# Antibody side chains at a Halomonas peptidase C-terminal domain

A surface that mixes aromatic rings with charged, well-hydrated side chains sets a binder two chemical tasks: cover the rings closely, and supply new partners for any polar groups it strips of water. The site studied here, formed by strands and loops of a Halomonas peptidase C-terminal archaeal/bacterial domain-containing protein, posed both. The binder was an antibody Fv. All structures and effects on binding came from computation, and none was measured.

Target sequence: MRPLSGVLAVTLLLALSGCASPYDPRDRAIELSPGQPHQGLLGPGTDIYVFTLDKPSDVVLESRVAIASSMTVTPNAVLYDAEGNVVRRDWRSGDWENFRIATTLPAGTWYLHVYDDQACFSMMDDDCMEGDRNYEILFEVTELPH

Starting heavy and light chains: VH: QVQLQQSDAELVKPGASVKISCKASGYTFDDLSFHWAKQKPEQGLEWIGYIFPGVDEIKYNEKFKGKATLTADKSSSTAYMQLNSLTSEDSAVYFCKRSSSRHWGQGTTLTVSS VL: DIQMTQSPASLSVSVGETVTITCRASENIKKFLAWYQQKQGKSPQLLVYAASKLVDGVPSRFSGSGSGTQYSLKINSLQSEDFGSYYCQHKYGGSYTFGGGTRLEIK

Backbone model:
Amino acid sequence: MRPLSGVLAVTLLLALSGCASPYDPRDRAIELSPGQPHQGLLGPGTDIYVFTLDKPSDVVLESRVAIASSMTVTPNAVLYDAEGNVVRRDWRSGDWENFRIATTLPAGTWYLHVYDDQACFSMMDDDCMEGDRNYEILFEVTELPH
Amino acid sequence: QVQLQQSDAELVKPGASVKISCKASGYTFDDLSFHWAKQKPEQGLEWIGYIFPGVDEIKYNEKFKGKATLTADKSSSTAYMQLNSLTSEDSAVYFCKRSSSRHWGQGTTLTVSS
Amino acid sequence: DIQMTQSPASLSVSVGETVTITCRASENIKKFLAWYQQKQGKSPQLLVYAASKLVDGVPSRFSGSGSGTQYSLKINSLQSEDFGSYYCQHKYGGSYTFGGGTRLEIK
């Protein structure tokens, strides 16, 4: 008696219902490596980054924009915890209109959303997207002693 | 093609509230920010505020704090603006737009009349 | 909020003339300024962003300039389709205030 195609269907349905919704940050996040600058191209929505800390750490996250790009992209940042709660925001604490987030974080997985609310935000017909929208993320980690 | 569809014109009495909608079709809603603007007849544009659901951000022009409330519904891809305690000074055309987009919603005419 | 003072409020001009419209911000807005054109009964249309960058498809007779607190939109060799209203808007510091507007009428 092998009746359990319904069990397989239920298991399959549970697996399907466990799939992330479209646009889950974990699905499109790019991993940041400490001490290695990341080159980004700011899209019309958000760029999403992830990093993991093994220990409580002092973290610095900041953007750099080339002078030629400073009028077409002004990176803003929101730092989220793994549960989707906002931990910090910044848009101008760095040089020029760059973000700089310096904070102490526990061990865990952290997400950084980068966007621009001042210049250009659209994938459609916006001529702002014709400009240079390159930016760099600097990520530094200093692990804390016990 | 118009990519933002606003709700129909409203005629309301003083003291009432109204909720204007702006539906975005064909977009990833989390990647959208929505601005709202007011234009009285033969007068200039006023920026009301914006909402960016993808980063949990809402900002208001100080002149409209308490008057306007911005919300969004991901399931219907719709942004909303509620206007409270209406007076004749609130009679205007109200526009939604995506930030920096060439395209605005078609406008919603609000008439506040006894 | 940053205040925007736009002048003149209106102009009556002939086709072929050159027009300059100005906006002054109450503080440095670092070229985060846009210009819009609005035809009667229509939604505004973006012409210029970042003070001087033309939106694709906008005729080259339009030009934006300025920095700090002072900005200008210039229309060379005005055409009949250029009449309507023009607005500046700053996009600096989390607010997006418009100027008072300029009505451009064909004489």
């Amino acid at each position: 008696m092998r009746p359990l195609s319904g069990v397989l269907a239920v298991t399959l349905l549970l697996a399907l219902s466990g799939c992330a919704s479209p646009y889950d940050p974990r699905d499109r996040a790019i991993e940041l490596s400490p001490g290695q600058p990341h080159q980004g191209l700011l899209g019309p929505g958000t760029d999403i980054y992830v990093f993991t800390l093994d220990k409580p750490s002092d973290v610095v996250l900041e953007s750099r924009v080339a002078i030629a790009s400073s009028m077409t992209v002004t990176p803003n940042a929101v730092l989220y915890d793994a549960e989707g709660n906002v931990v910090r925001r910044d848009w101008r604490s760095g040089d020029w209109e760059n973000f700089r987030i310096a904070t102490t974080l526990p061990a865990g997985t952290w997400y950084l959303h980068v966007y621009d609310d001042q210049a250009c935000f659209s994938m459609m017909d916006d001529d702002c997207m014709e400009g240079d929208r390159n930016y760099e993320i600097l990520f530094e980690v200093t692990e804390l002693p016990h | 093609q118009v990519q933002l569809q606003q709700s129909d014109a409203e005629l309301v009495k003083p003291g009432a509230s109204v909720k204007i909608s702006c539906k975005a079709s064909g977009y990833t809603f989390d990647d959208l920010s929505f601005h709202w603007a007011k234009q009285k007849p033969e007068q200039g544009l006023e920026w009301i505020g914006y909402i960016f659901p993808g980063v949990d951000e809402i900002k208001y022009n100080e002149k409209f704090k308490g008057k306007a409330t911005l919300t969004a519904d991901k399931s219907s891809s719709t942004a909303y603006m509620q206007l409270n305690s209406l007076t004749s000074e609130d009679s205007a055309v109200y526009f939604c737009k995506r930030s920096s987009s060439r395209h605005w919603g078609q406008g919603t005419t609000l008439t506040v009349s006894s | 909020d940053i205040q925007m003072t736009q002048s003149p409020a209106s102009l009556s001009v002939s086709v072929g003339e050159t027009v300059t419209i100005t906006c002054r911000a109450s503080e440095n807005i670092k070229k985060f300024l846009a210009w819009y054109q609005q035809k009667q009964g229509k939604s505004p249309q973006l012409l210029v962003y970042a003070a001087s960058k033309l939106v694709d498809g906008v005729p080259s007779r339009f030009s934006g300039s300025g920095s700090g607190t002072q900005y200008s939109l210039k229309i060379n060799s005005l055409q009949s389709e250029d009449f309507g209203s023009y607005y500046c808007q700053h996009k600096y510091g989390g607010s997006y205030t418009f100027g008072g507007g300029t009505r451009l009428e064909i004489k």

Residues are numbered sequentially along each chain, not by an antibody scheme. Binder residues are marked heavy or light. Each variant was built on, and compared with, the current lead, which at first was the starting design.

## 1. Heavy S33Y + heavy R98W

Predicted affinity was lower with this pair of aromatic replacements. Neither heavy S33 in CDR-H1 nor heavy R98 in CDR-H3 had held a steady contact with the target, and the variant could not be placed reliably. The rings may have crowded the interface or disturbed the loops, but the contacts offered no explanation.

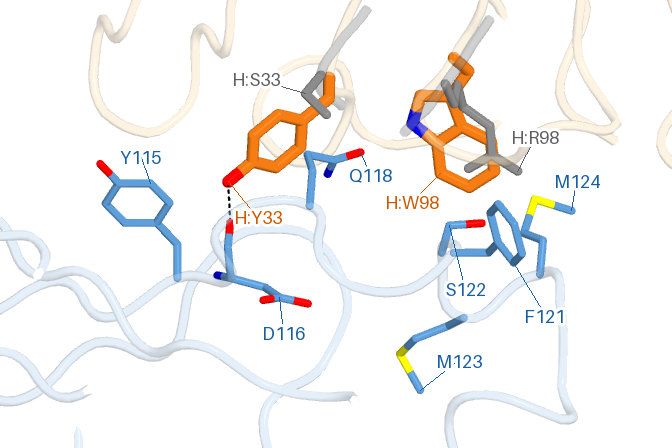
Heavy S33Y + heavy R98W near target Y115, D116, Q118 and F121, with old side chains gray, new ones orange and target residues blue. Only one of the repeated predictions is pictured each time, with dashes for its possible hydrogen bonds; the text counts only contacts that most of the models share.

## 2. Heavy Y27K + light F32I

This variant also had lower predicted affinity, and its binding geometry was uncertain. Heavy Y27 in CDR-H1 had no lasting target contact, whereas light F32 in CDR-L1 had rested against target T74, E97 and Q118. A branched isoleucine might cover that surface less well than a flat ring, though the heavy replacement could also have contributed.

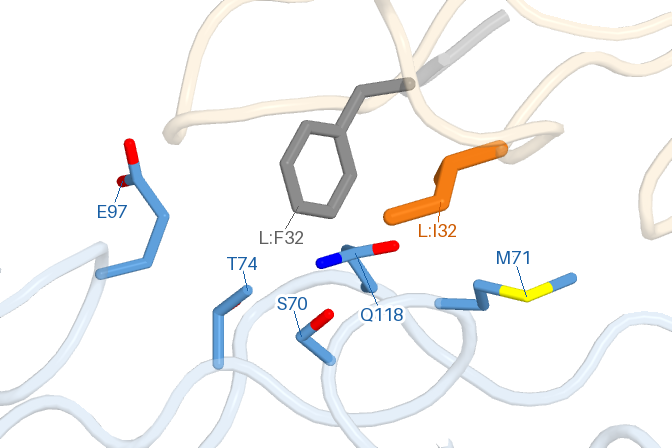
Light F32I with target T74, E97 and Q118.

## 3. Heavy D31N + heavy F52M

Predicted affinity fell sharply. Heavy D31 in CDR-H1 had formed a salt bridge with target R28 and touched G45, while heavy F52 in CDR-H2 had lain against target Y115. The replacements removed a charge and an aromatic ring, and either loss could have mattered. No dependable model of the complex emerged.

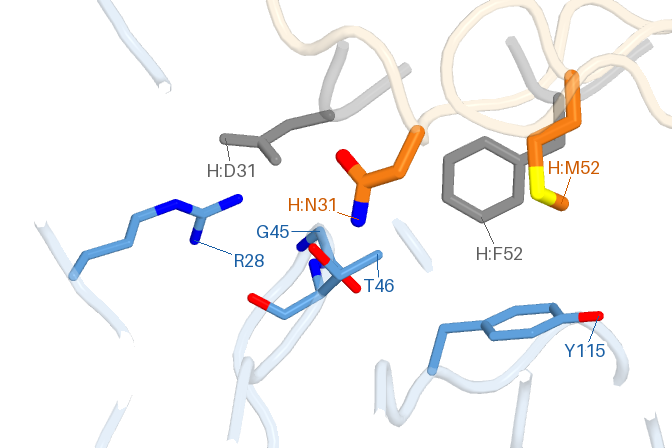
Heavy D31N + heavy F52M laid onto the earlier pose, with target R28, G45 and Y115.

## 4. Heavy V55I + light Y92G

The result was a much lower predicted affinity, with the pose left in doubt. Heavy V55 in CDR-H2 had fitted against target V78 and Y115, its backbone hydrogen-bonded to R89. Light Y92 in CDR-L3 had contacted target E97 through both packing and a hydrogen bond. Isoleucine may have overfilled a snug spot, and glycine left no side chain to meet the glutamate.

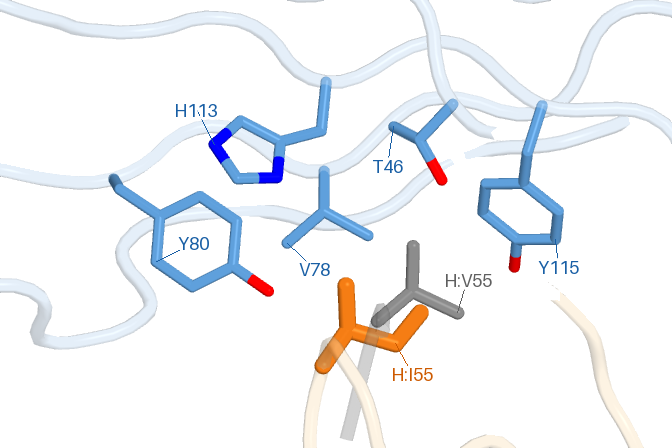
Heavy V55I with target V78, Y80 and Y115.

## 5. Light G93Q + light G94K

Predicted affinity was much higher, and this variant became the current lead. Of the two CDR-L3 glycines, light G93 had only grazed target Q118, and light G94 had no steady partner. Light Q93 now lay against target W91 and R92. Light K94 also packed against W91 and hydrogen-bonded to target N76 and Y115.

The Fv shifted, and light F32 lost its contact with target Q118. Long side chains with polar tips plausibly suited this patch because their methylene groups could cover the tryptophan while their ends reached polar partners or water. The gain belonged to the pair, and both were carried forward.

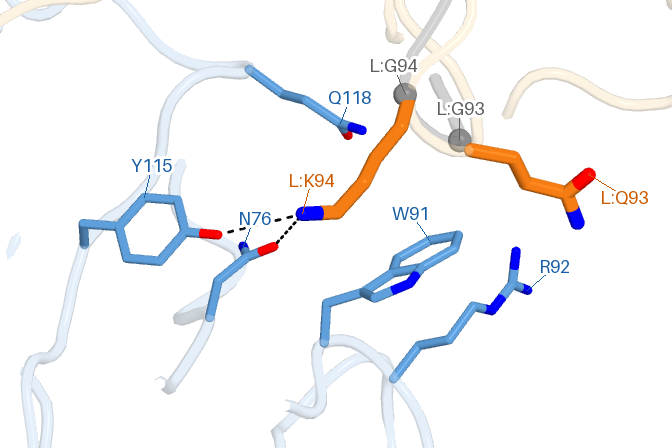
Light G93Q + light G94K with target N76, W91, R92 and Y115.

## 6. Heavy S33L + heavy F52L

The two leucines gave a far lower predicted affinity. In the current lead, heavy S33 hydrogen-bonded to target D117, and heavy F52 sat against both Y115 and D117. Leucine has neither a hydroxyl for the carboxylate nor a ring for the tyrosine. That was a likely cause, although the variant's own contacts could not be established.

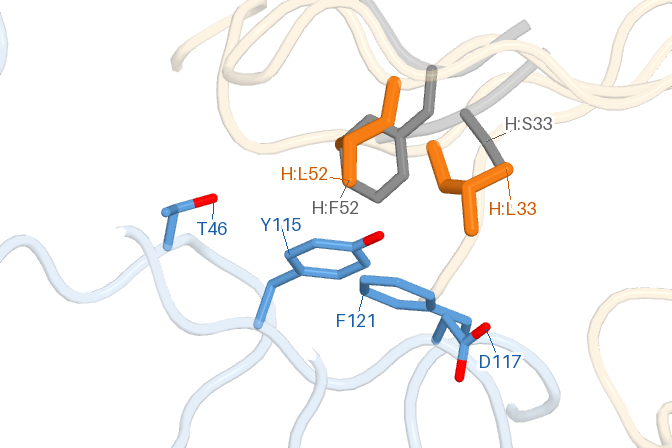
Heavy S33L + heavy F52L with target Y115 and D117.

## 7. Heavy Y50A + heavy D56Y

These CDR-H2 replacements left predicted affinity well below that of the current lead, with no trustworthy pose. Heavy D56 had hydrogen-bonded to target Y80 and, through its backbone, to R89. A bulky neutral ring may be a poor substitute for a compact acceptor there. Heavy Y50 had no steady target contact but might have supported neighbouring side chains.

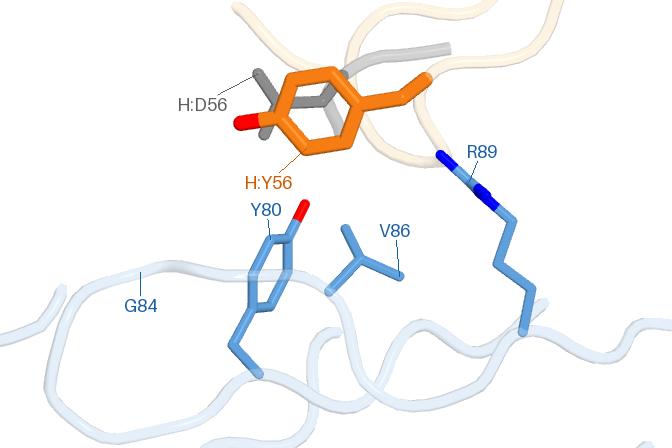
Heavy D56Y with target Y80, V86 and R89.

## 8. Heavy E57Q + light Y49R

Predicted affinity was much lower for this combination. Heavy E57 in CDR-H2 had made a salt bridge with target R89 and a hydrogen bond to Y115, but the neutral glutamine hardly reached either. In the light framework, Y49 had touched target C128, and the arginine instead engaged D127 through packing, a salt bridge and a hydrogen bond to its backbone.

As the Fv moved, it gained hydrogen bonds to target T46 and H113, while heavy S33, H35 and F52 all lost contact with target D117. The new interactions apparently did not make up for those given up.

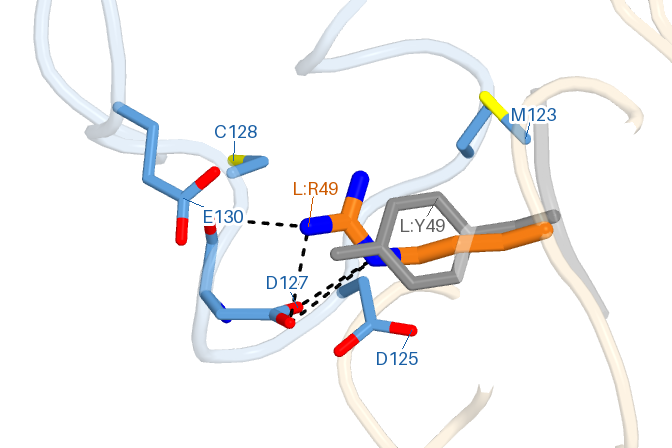
Light Y49R near target D125, D127 and C128, with the old binder laid onto the new pose.

## 9. Heavy S100Q + light Y92T

A large drop in predicted affinity followed. Heavy S100 in CDR-H3 had hydrogen-bonded to the backbone of target A119, whereas the longer glutamine bonded to the backbone of D116 and touched C120. Light Y92 was by now only marginally in contact, as was the threonine. In the shifted pose, light K91 met target F121 and heavy H35 lost its hydrogen bond to target D117. These exchanges did not clearly explain so large a drop.

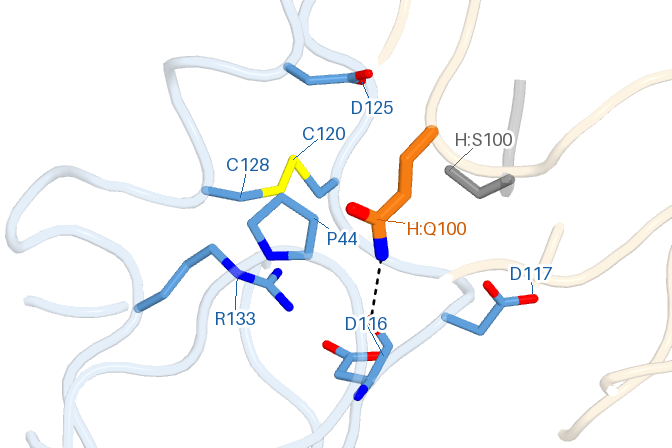
Heavy S100Q with target D116, D117 and C120.

## 10. Heavy D30L + heavy E57S

This variant had far lower predicted affinity. Heavy L30 in CDR-H1 reached target P25, where the aspartate had lacked a steady partner, but the short heavy S57 scarcely touched target R89 and Y115. With the Fv repositioned, light K94 and Y96 engaged target D117 in place of heavy S33 and H35, and light Q93 left target R92. Together with variant 8, this suggested that heavy position 57 needed both the reach and the charge of glutamate.

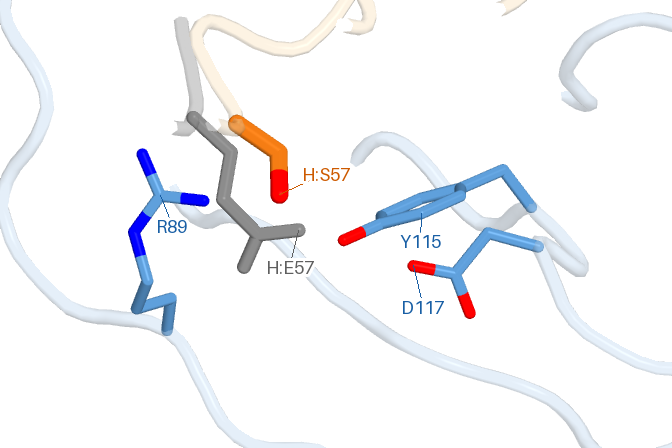
Heavy E57S with target R89, Y115 and D117.

## 11. Heavy S99N + light Y49G

Predicted affinity was higher, so both replacements were kept in the new current lead. Heavy S99 in CDR-H3 had lacked a steady contact, but the asparagine packed against target D117 and hydrogen-bonded to both its side chain and its backbone. An amide can donate and accept hydrogen bonds, which suits such a partner. Light G49 gave up the tyrosine's contact with target C128 and only brushed D126.

The pose adjusted: heavy K97 formed a salt bridge with target D127, and the heavy S100 backbone bonded to the backbones of D126 and D127. Hydrogen bonds from heavy H35 to target D117 and from light K94 to target Y115 were lost. Removing the tyrosine may have made room for the acidic loop, though neither replacement was tested alone.

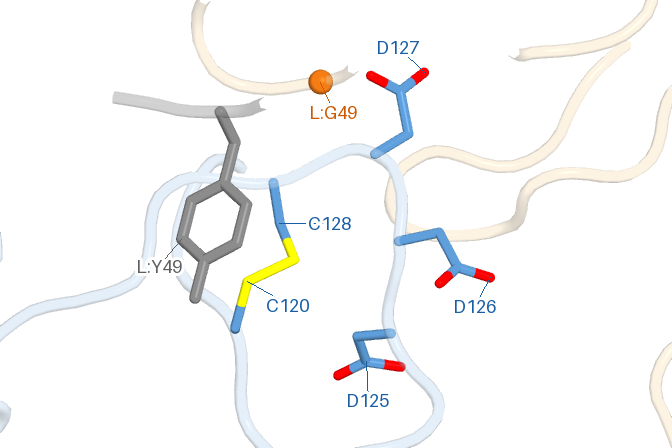
Light Y49G with target D126, D127 and C128.

## 12. Heavy Y27F + light F32H

Although both positions stayed aromatic, predicted affinity was far lower and the placement of the Fv was unreliable. Heavy Y27 still had no steady target contact. Light F32 had been lying against target Q118 and M129, and a smaller, more polar imidazole may have matched the methionine poorly. As in variant 2, the two positions changed together, so their effects could not be separated.

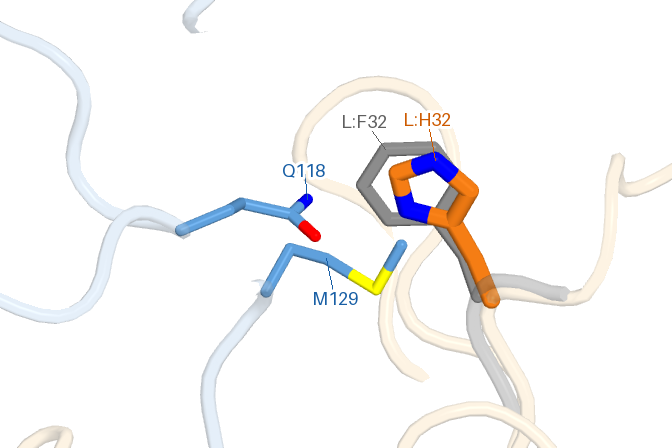
Light F32H laid onto the earlier pose, with target Q118 and M129.

## 13. Heavy D56F + light K94I

Predicted affinity dropped steeply with these hydrophobic replacements, and the modelled complex was doubtful. Heavy D56 had hydrogen-bonded to target Y80 and R89, the latter through its backbone. Light K94 had bonded to target N76 while covering W91. Neither new side chain can hydrogen-bond, so the target's Y80 and N76 would probably have been left without those partners.

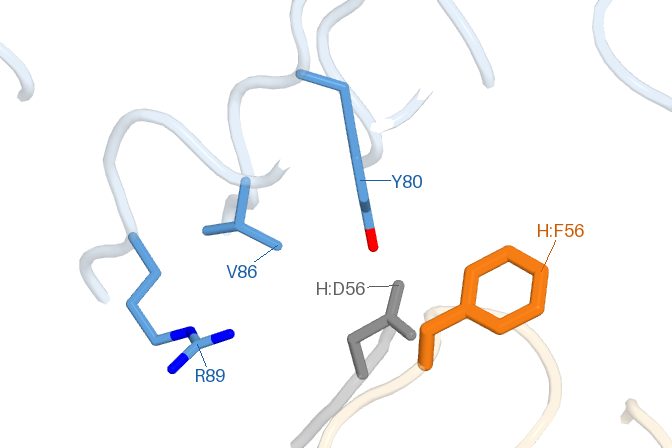
Heavy D56F with target Y80, V86 and R89.

## 14. Heavy S33K + heavy N99F

The variant fell far short of the current lead in predicted affinity. Heavy S33 and N99 had both hydrogen-bonded to target D117. Despite its complementary charge, the lysine made only glancing contact with that aspartate, and the phenylalanine merely skimmed target F121.

The altered pose let heavy D31 pair with target R28 and light K94 touch D117. However, heavy F52 left target D117, heavy K97 lost its salt bridge to D127, and heavy S100 lost its backbone bond to D126. Short, well-placed donors seemed to suit D117 better than a long cation and a ring.

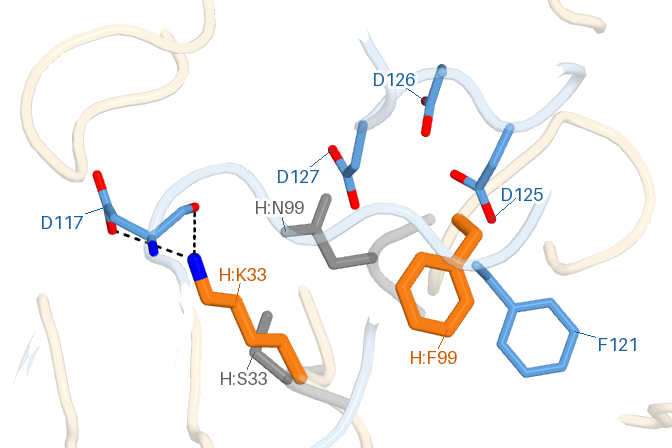
Heavy S33K + heavy N99F near target D117, F121, D126 and D127, with the old binder laid onto the new pose.

## 15. Heavy E57W + light Q93V

Here predicted affinity was much lower, and no convincing pose was found. Heavy E57 had hydrogen-bonded to target Y115, and light Q93 had stretched along target W91 and R92. Tryptophan may have been too bulky for the first role, and valine too short for the second.

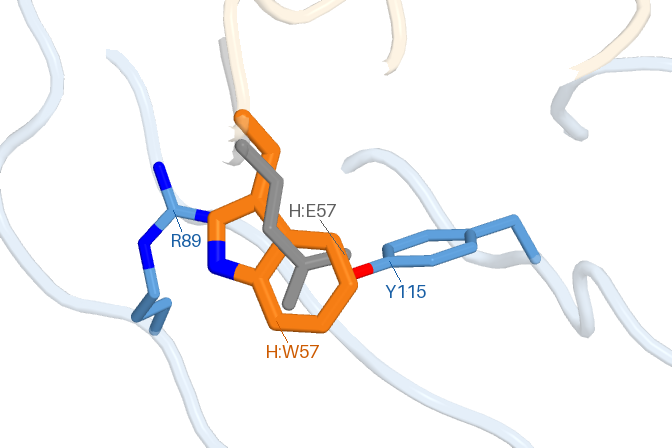
Heavy E57W laid onto the earlier pose, with target R89 and Y115.

## 16. Heavy N99Y + light Q93Y

The two tyrosines lowered predicted affinity greatly. Light Y93 kept the glutamine's packing against target W91 and R92. Heavy Y99 spread over target D117, Q118 and A119 and bonded to the Q118 backbone, but lacked the asparagine's hydrogen bonds to D117.

Light F32, Y92 and Y96 gained contacts with target M71, R92 and D117, respectively. Meanwhile, heavy S100 lost its backbone bonds to target D126 and D127, and heavy R102 stopped packing against D126. As in variant 14, a ring at heavy position 99 coincided with fewer bonds to the acidic loop, which may explain the decline.

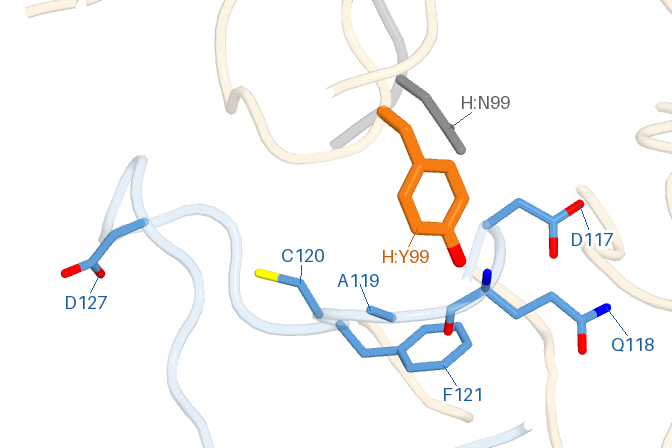
Heavy N99Y with target D117, Q118, A119 and D127.

## What the predictions favor

The best design was variant 11, which carried heavy S99N + light Y49G + light G93Q + light G94K. Its predicted affinity was much higher than that of the starting design, and its interface was modelled with confidence.

Final heavy and light chains: VH: QVQLQQSDAELVKPGASVKISCKASGYTFDDLSFHWAKQKPEQGLEWIGYIFPGVDEIKYNEKFKGKATLTADKSSSTAYMQLNSLTSEDSAVYFCKRNSSRHWGQGTTLTVSS VL: DIQMTQSPASLSVSVGETVTITCRASENIKKFLAWYQQKQGKSPQLLVGAASKLVDGVPSRFSGSGSGTQYSLKINSLQSEDFGSYYCQHKYQKSYTFGGGTRLEIK

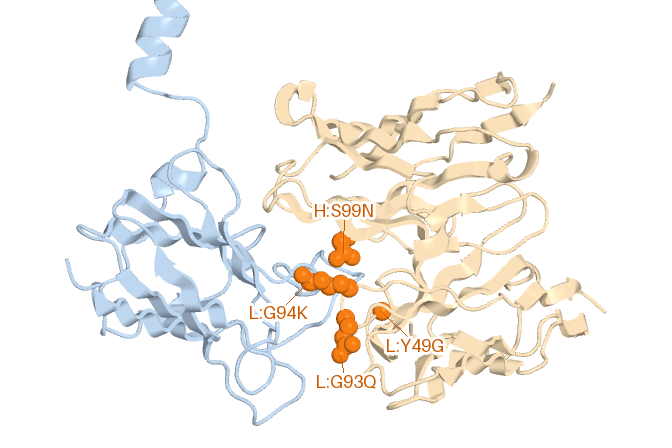
The whole final complex, with the target pale blue, the binder pale orange and side chains that differ from the start as orange spheres.

Because every variant changed two residues, preferences at single positions are inferences. On the target's strands, the predictions favor an aromatic ring at heavy 52 against Y115, a compact hydrophobe at heavy 55 against V78, and carboxylates at heavy 56 and 57 to bond with Y80 and Y115. Around target W91, R92 and N76, they favor long side chains with polar tips, as in light Q93 and K94. Light F32 supplied a nonpolar ring for target Q118 and M129.

Target D117 appears to want short hydrogen-bond donors, heavy S33 and N99. The acidic loop from target D125 to E130 was met by the heavy S100 backbone and by cations at heavy K97 and R102 and light K53 and K91, with glycine at light 49 perhaps leaving it room.

The predictions argue against bulky side chains at heavy 33 and 99, against losing the rings at heavy 52 and light 32 or making the latter polar, and against removing the carboxylates at heavy 56 and 57. They also discourage added packing or charge pairs that come at the cost of the hydrogen bonds to target D117 and the acidic loop.